Researcher: The target is a cupin type-1 domain-containing protein, possibly just one domain of it: MTVKHAAQVPEEPVSAGRGTTRQVLIGPDEAPNFAMRRFIMQPGGGMPAHTNTVEHEQYVLRGRARIGIGDRVVEVQRDDVVYIPAGTPHWYEVMGDEPFEFICVVPNRPDRVELVDRPAT

The starting design is a nanobody: EVQLVESGGGLVQPGGSLRLSCAASGFRIRLAFMSWVRQAPGKGLEWIGRIDYDGSTYYNPSLKSLVTISRDNSKNTLYLQMNSLRAEDTATYYCAKLYFDSNVGDLGIDSLDYWGQGTTVTVSS

Predicted starting complex, target first:
């Protein structure tokens, strides 16, 4: 059983990202099936286009961003939810002057991340 | 298939300079995070530095003044320039490709999944 305050969880830089940090809120050492992470992207920041071998379920906590998922580009904001299928190229660009923050839940399976060129829109 | 082949090693005198090359195949170096690592005889692995997909470089602070990492994306080749070489720089030098595991998140030596066979540099008077 784990109960902790998110503020107590260290933010660690995400090397592939710009102005991006991650908190592993509930990790594989604590739970067998899913990891819960919080991503924080500063204004002007984001993530380059990449693929993962696992799917992602995301809940936007704060801010706004343009995101690419496959060949689609959408804007998201607080309380939007995002599903990213395994193998699907995706990227993030923070909009506005507020940090973009979301919860990201992934299965606890080996996950290989590969950087890719952005798909043509 | 991913392959990394280092070259450019050899005998060099103290104070000399040397440029090592790492020819990559099976992936595009411009979409990768690449590192140089060395192992002196009888010692453990020592991280030298990294070049990220966007061209940003990061170095072991103890080596920062002696080394420069660069790449030529059109030749799919990574480089390590070494200057002011000392006897303690005698080692086998490896290039390696990083990958991210989003559940682990460490970009150090433990994140390198493809390695070259190495090229040996001997610094001796």
């Amino acid at each position: 059983m784990t109960v902790k305050h998110a503020a107590q969880v260290p933010e660690e830089p995400v090397s592939a990202g710009r102005g991006t940090t991650r908190q592993v809120l509930i990790g594989p050492d604590e739970a067998p099936n899913f990891a819960m992470r919080r991503f924080i992207m500063q204004p002007g920041g984001g993530m380059p286009a990449h693929t993962n071998t696992v799917e992602h379920e995301q809940y936007v906590l704060r801010g706004r961003a343009r995101i690419g998922i496959g060949d689609r580009v959408v804007e998201v904001q607080r309380d939007d939810v995002v599903y990213i299928p395994a193998g699907t190229p995706h990227w993030y660009e923070v909009m506005g002057d507020e940090p973009f923050e979301f919860i990201c839940v992934v299965p606890n399976r080996p996950d290989r991340v590969e950087l890719v060129d952005r798909p043509a829109t | 298939e991913v392959q990394l082949v280092e070259s450019g090693g050899g005998l060099v005198q103290p104070g000399g300079s040397l440029r090592l090359s790492c020819a990559a195949s099976g992936f595009r170096i411009r979409l990768a995070f690449m590192s140089w690592v060395r192992q002196a005889p009888g010692k453990g692995l020592e991280w030298i530095g990294r070049i990220d997909y966007d061209g940003s470089t990061y170095y072991n602070p103890s080596l920062k003044s002696l080394v420069t990492i660069s790449r030529d994306n059109s030749k799919n080749t990574l480089y390590l320039q070494m200057n002011s070489l000392r006897a303690e720089d005698t080692a086998t030098y490896y290039c390696a490709k990083l990958y991210f595991d989003s559940n682990v998140g460490d970009l150090g030596i433990d994140s390198l999944d493809y390695w070259g066979q190495g090229t040996t540099v001997t610094v001796s008077s």

How does it sit on the target?

Modeller: Every structure and binding outcome here is computed, not measured. Numbering runs sequentially along each chain, without an antibody scheme.

In the binder's CDR1, R28 and R30 form salt bridges with target D117, L31 rests on target V116, and F33 on target S15 and A16. Y53 in CDR2 lies against target P48 and L115.

In CDR3, F100 touches target A16 and V113 and pairs its backbone with the latter. Binder Y99 and D113 meet target R112, while binder K97 pairs with target E114. Binder S102 and N103 hydrogen-bond around target R22, R109 and D111.

Researcher: With that as the reference, what does binder mutation Y53W do?

Modeller: Predicted binding is about unchanged, so the reference stays. Tryptophan keeps tyrosine's packing against target P48 and L115, and also touches target A16 and hydrogen-bonds to its backbone. These additions bring no clear advantage here.

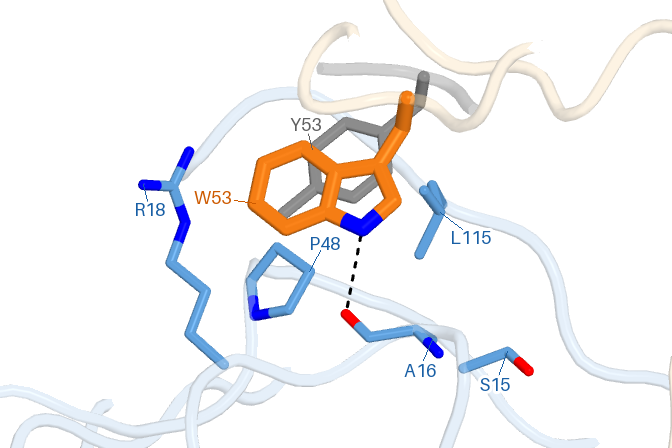
Y53W is shown beside target S15, A16, R18, P48 and L115, with the old side chain gray, the new one orange and target residues blue. Each close-up shows one of several predicted models, with close polar atoms joined by dashes; a bond that most other predictions lack is treated as absent in the text.

Researcher: And Y53I?

Modeller: That variant is predicted to bind worse. It cannot be placed reliably, so its contacts are unknown. A short, branched side chain may cover target P48 and L115 less well than a flat ring.

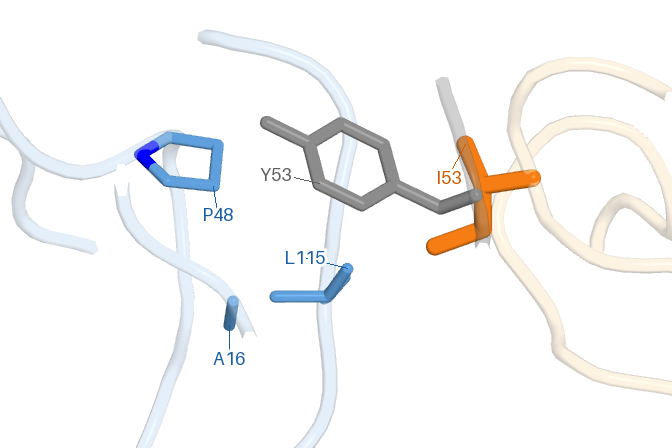
Y53I is shown with target A16, P48 and L115.

Researcher: What about F33W together with F100V?

Modeller: Predicted binding is improved, and this becomes the reference. At binder position 33, the larger ring keeps target A16 and trades S15 for L115. Valine at 100 gives up target A16 but retains the packing and backbone pairing with V113. Binder D101 and S102 also gain hydrogen bonds to the backbone of target D111. Growing one side chain while shrinking another may let the loops settle better, but neither mutation can be credited alone.

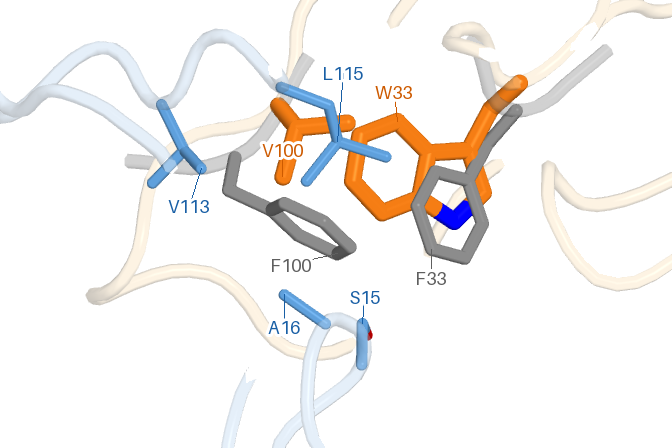
F33W and F100V appear with target S15, A16, V113 and L115.

Researcher: How does Y53W fare on this new reference?

Modeller: Here it is predicted to bind better, and it is carried forward. The reference's tyrosine touches target A16, P48 and L115 and hydrogen-bonds to the A16 backbone. Tryptophan keeps that packing, extends to target G17 and R18, and bonds to the S15 backbone instead. Binder W33 also reaches target S15, and binder D113 no longer sits near the like charge of target E114.

The same mutation made no clear difference earlier, so its value apparently depends on the changes at 33 and 100, which may let the broader ring lie along the target loop.

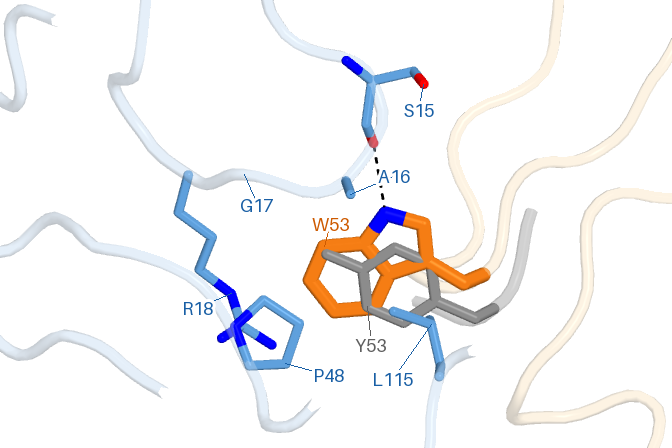
Y53W appears with target S15, A16, G17, R18, P48 and L115.

Researcher: What happens with Y99L in CDR3?

Modeller: It is expected to hurt. Leucine still touches target R112, as tyrosine does, but binder W53 loses target R18 and binder S102 stops packing against target D111. A ring may suit arginine's flat, charged group better and help support the surrounding contacts.

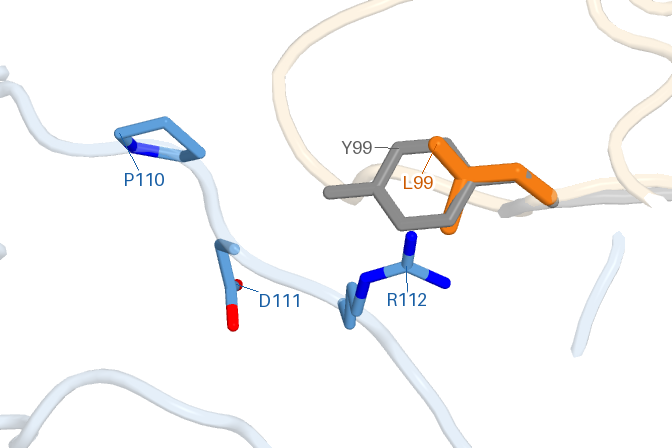
Y99L is drawn with target P110, D111 and R112.

Researcher: And L31K in CDR1?

Modeller: Predicted binding is essentially unchanged, so leucine stays. It lies against target L115 and V116. Lysine keeps the L115 contact, hydrogen-bonds to the V116 backbone and forms a salt bridge with target D117. Its long carbon chain may partly replace leucine, with the polar contacts making up the difference.

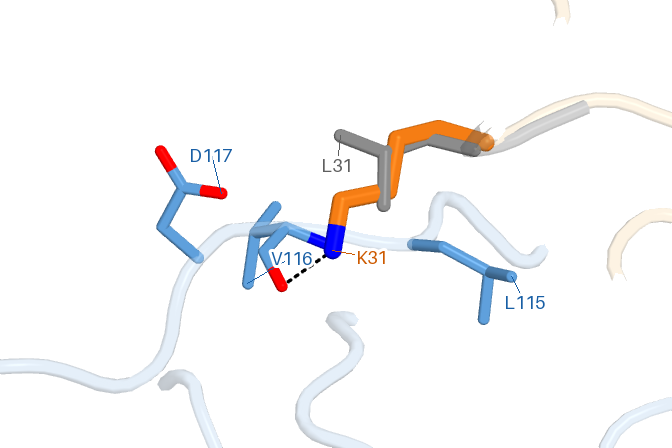
L31K is drawn with target L115, V116 and D117.

Researcher: What about L31V?

Modeller: This variant is predicted to bind far worse, and no dependable bound arrangement emerges. Valine is hydrophobic too, but it may be too short to reach target L115, which both leucine and lysine touch.

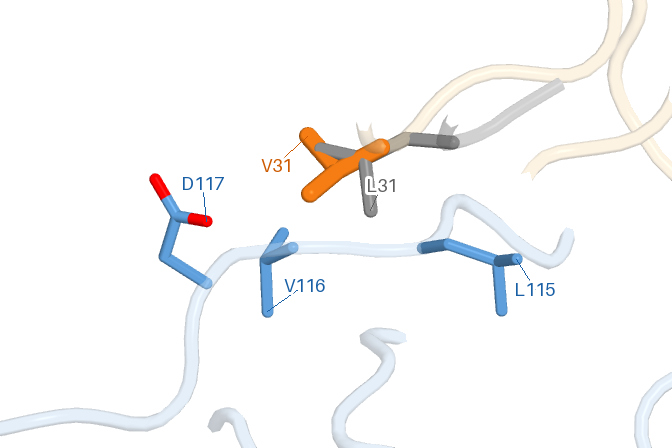
L31V is shown beside target L115, V116 and D117.

Researcher: Suppose R30H and L31S come together.

Modeller: Predicted binding is greatly reduced, and the binder's placement is uncertain. Mostly neutral histidine would probably weaken binder R30's pairing with target D117, while small, polar serine would offer little of leucine's packing. Their shares of the loss cannot be separated.

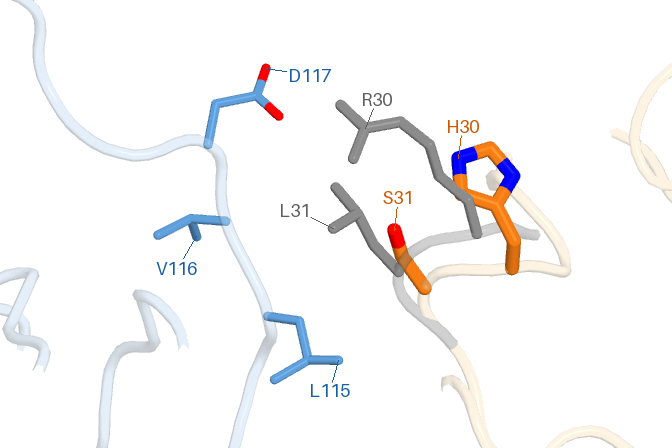
R30H and L31S are shown with target L115, V116 and D117.

Researcher: What does binder D113A do?

Modeller: It is predicted to bind worse. Aspartate forms a salt bridge with target R112, whereas alanine makes no lasting contact with the target. Losing that charge pairing is the likely cause.

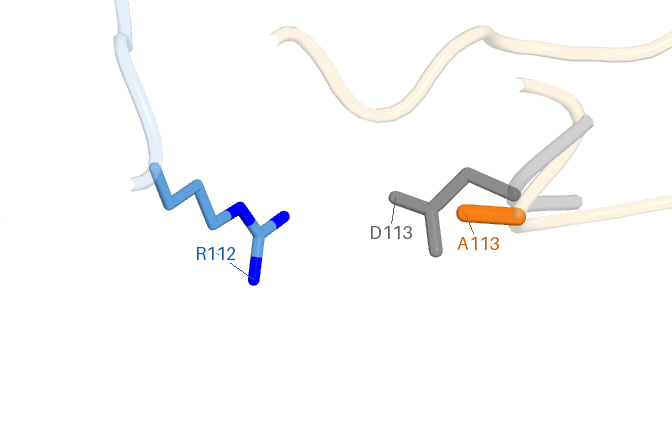
D113A appears beside target R112.

Researcher: Back in CDR2, how about W53L?

Modeller: That is expected to hurt badly. Tryptophan spans the target's S15 to R18 loop, P48 and L115, while the leucine variant has no trustworthy position on the target. Leucine lacks both the broad surface and the hydrogen-bonding ring nitrogen, which may explain the loss.

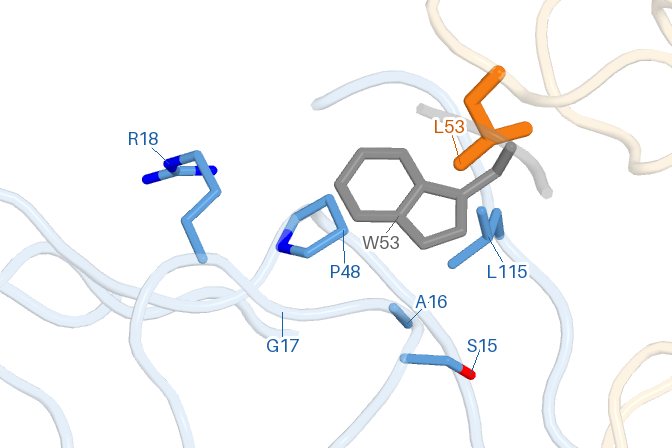
W53L appears with target S15 to R18, P48 and L115.

Researcher: And L31Y with V100L?

Modeller: The pair is predicted to bind far worse. Tyrosine keeps leucine's contacts with target L115 and V116 and adds packing and a hydrogen bond with D117. Leucine at 100 meets target V113 just as valine does. However, binder R30 loses its salt bridge to target D117, and binder S102 its packing against target D111. Tyrosine may displace R30, but either mutation could be responsible.

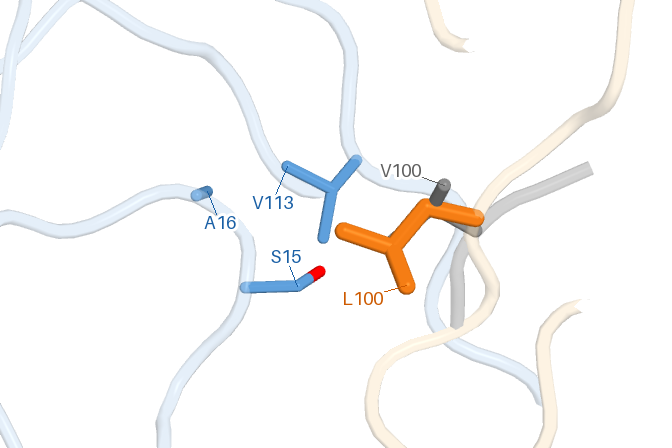
V100L is drawn with target S15, A16 and V113.

Researcher: How does W53M compare with the reference?

Modeller: Predicted binding is sharply reduced, with no reliable placement to inspect. A flexible chain probably cannot reproduce tryptophan's flat cover over target A16, P48 and L115. Together with isoleucine and leucine, this suggests that hydrophobicity alone is not enough here.

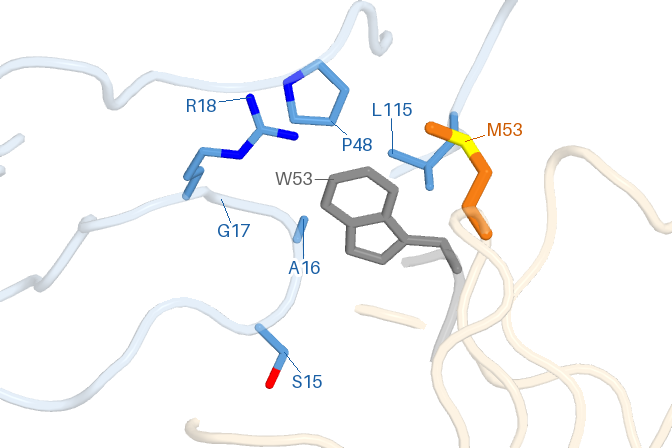
W53M is drawn with target S15 to R18, P48 and L115.

Researcher: What about D101R plus S102Y in CDR3?

Modeller: Together they are expected to hurt greatly. In the reference, binder D101 rests against target P110 and D111, both binder residues hydrogen-bond to D111, and the S102 backbone bonds to target R22. The variant's contacts are unresolved. A reversed charge and added bulk may disrupt this close polar fit, though neither change is isolated.

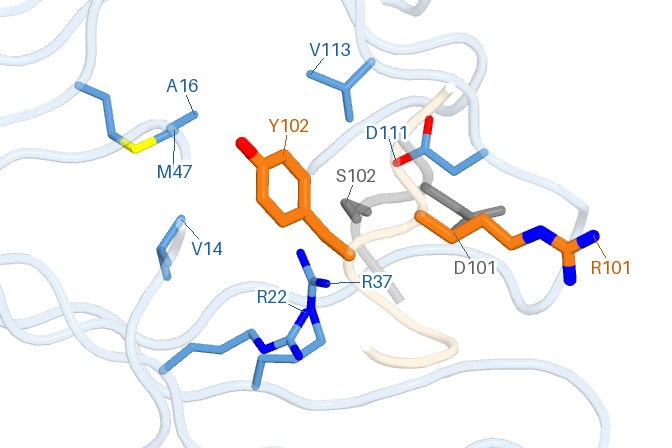
D101R and S102Y are shown with target residues including R22, R37, D111 and V113.

Researcher: And R28K in CDR1?

Modeller: It is predicted to bind better and becomes the reference. Lysine forms a salt bridge with target D117 just as arginine does, so the contacts do not explain the gain.

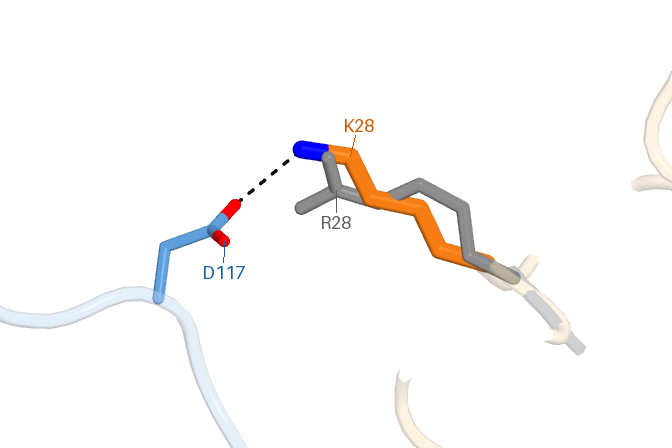
R28K is shown beside target D117.

Researcher: What does L31V with L107Y give?

Modeller: Predicted binding is much reduced, and the binder finds no convincing position. In the reference, binder L31 sits against target L115 and V116, while binder L107 only grazes target S15. L31V alone was very damaging on the previous reference, so it could account for this, leaving the effect of L107Y unknown.

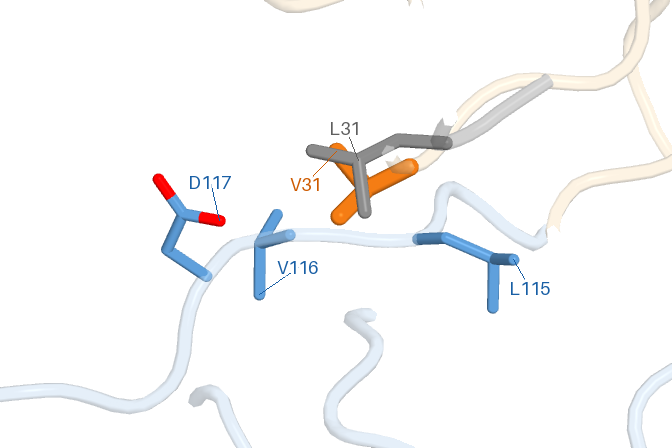
L31V appears with target L115, V116 and D117.

Researcher: Which variant ranks highest overall?

Modeller: The one carrying R28K, F33W, Y53W and F100V: EVQLVESGGGLVQPGGSLRLSCAASGFKIRLAWMSWVRQAPGKGLEWIGRIDWDGSTYYNPSLKSLVTISRDNSKNTLYLQMNSLRAEDTATYYCAKLYVDSNVGDLGIDSLDYWGQGTTVTVSS

It is predicted to bind far better than the start, with moderate confidence in the modelled interface.

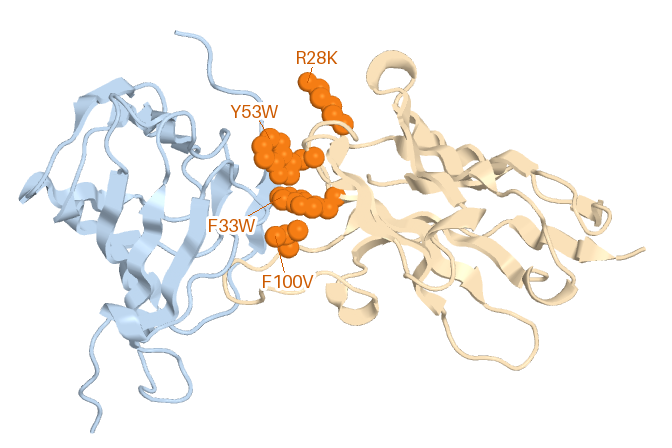
The whole final complex shows the target in pale blue, the binder in pale orange and the side chains that differ from the start as orange spheres.

Researcher: So what does this target want from a binder?

Modeller: The predictions favor broad aromatic side chains around target A16 and L115, with binder W53 alongside the W33 and V100 pair. At binder position 31, they favor leucine or lysine reaching target L115.

They also favor matched charges, with binder K28 and R30 facing target D117 and binder D113 facing target R112, where binder Y99 adds a ring. Binder V100, D101 and S102 supply hydrogen bonds along the target backbone at V113 and D111.

The changes to avoid, by these predictions, are non-aromatic replacements at binder 53, leucine at 99, valine at 31 and removing the acid at 113. The pairs R30H with L31S, L31Y with V100L, and D101R with S102Y are also expected to hurt.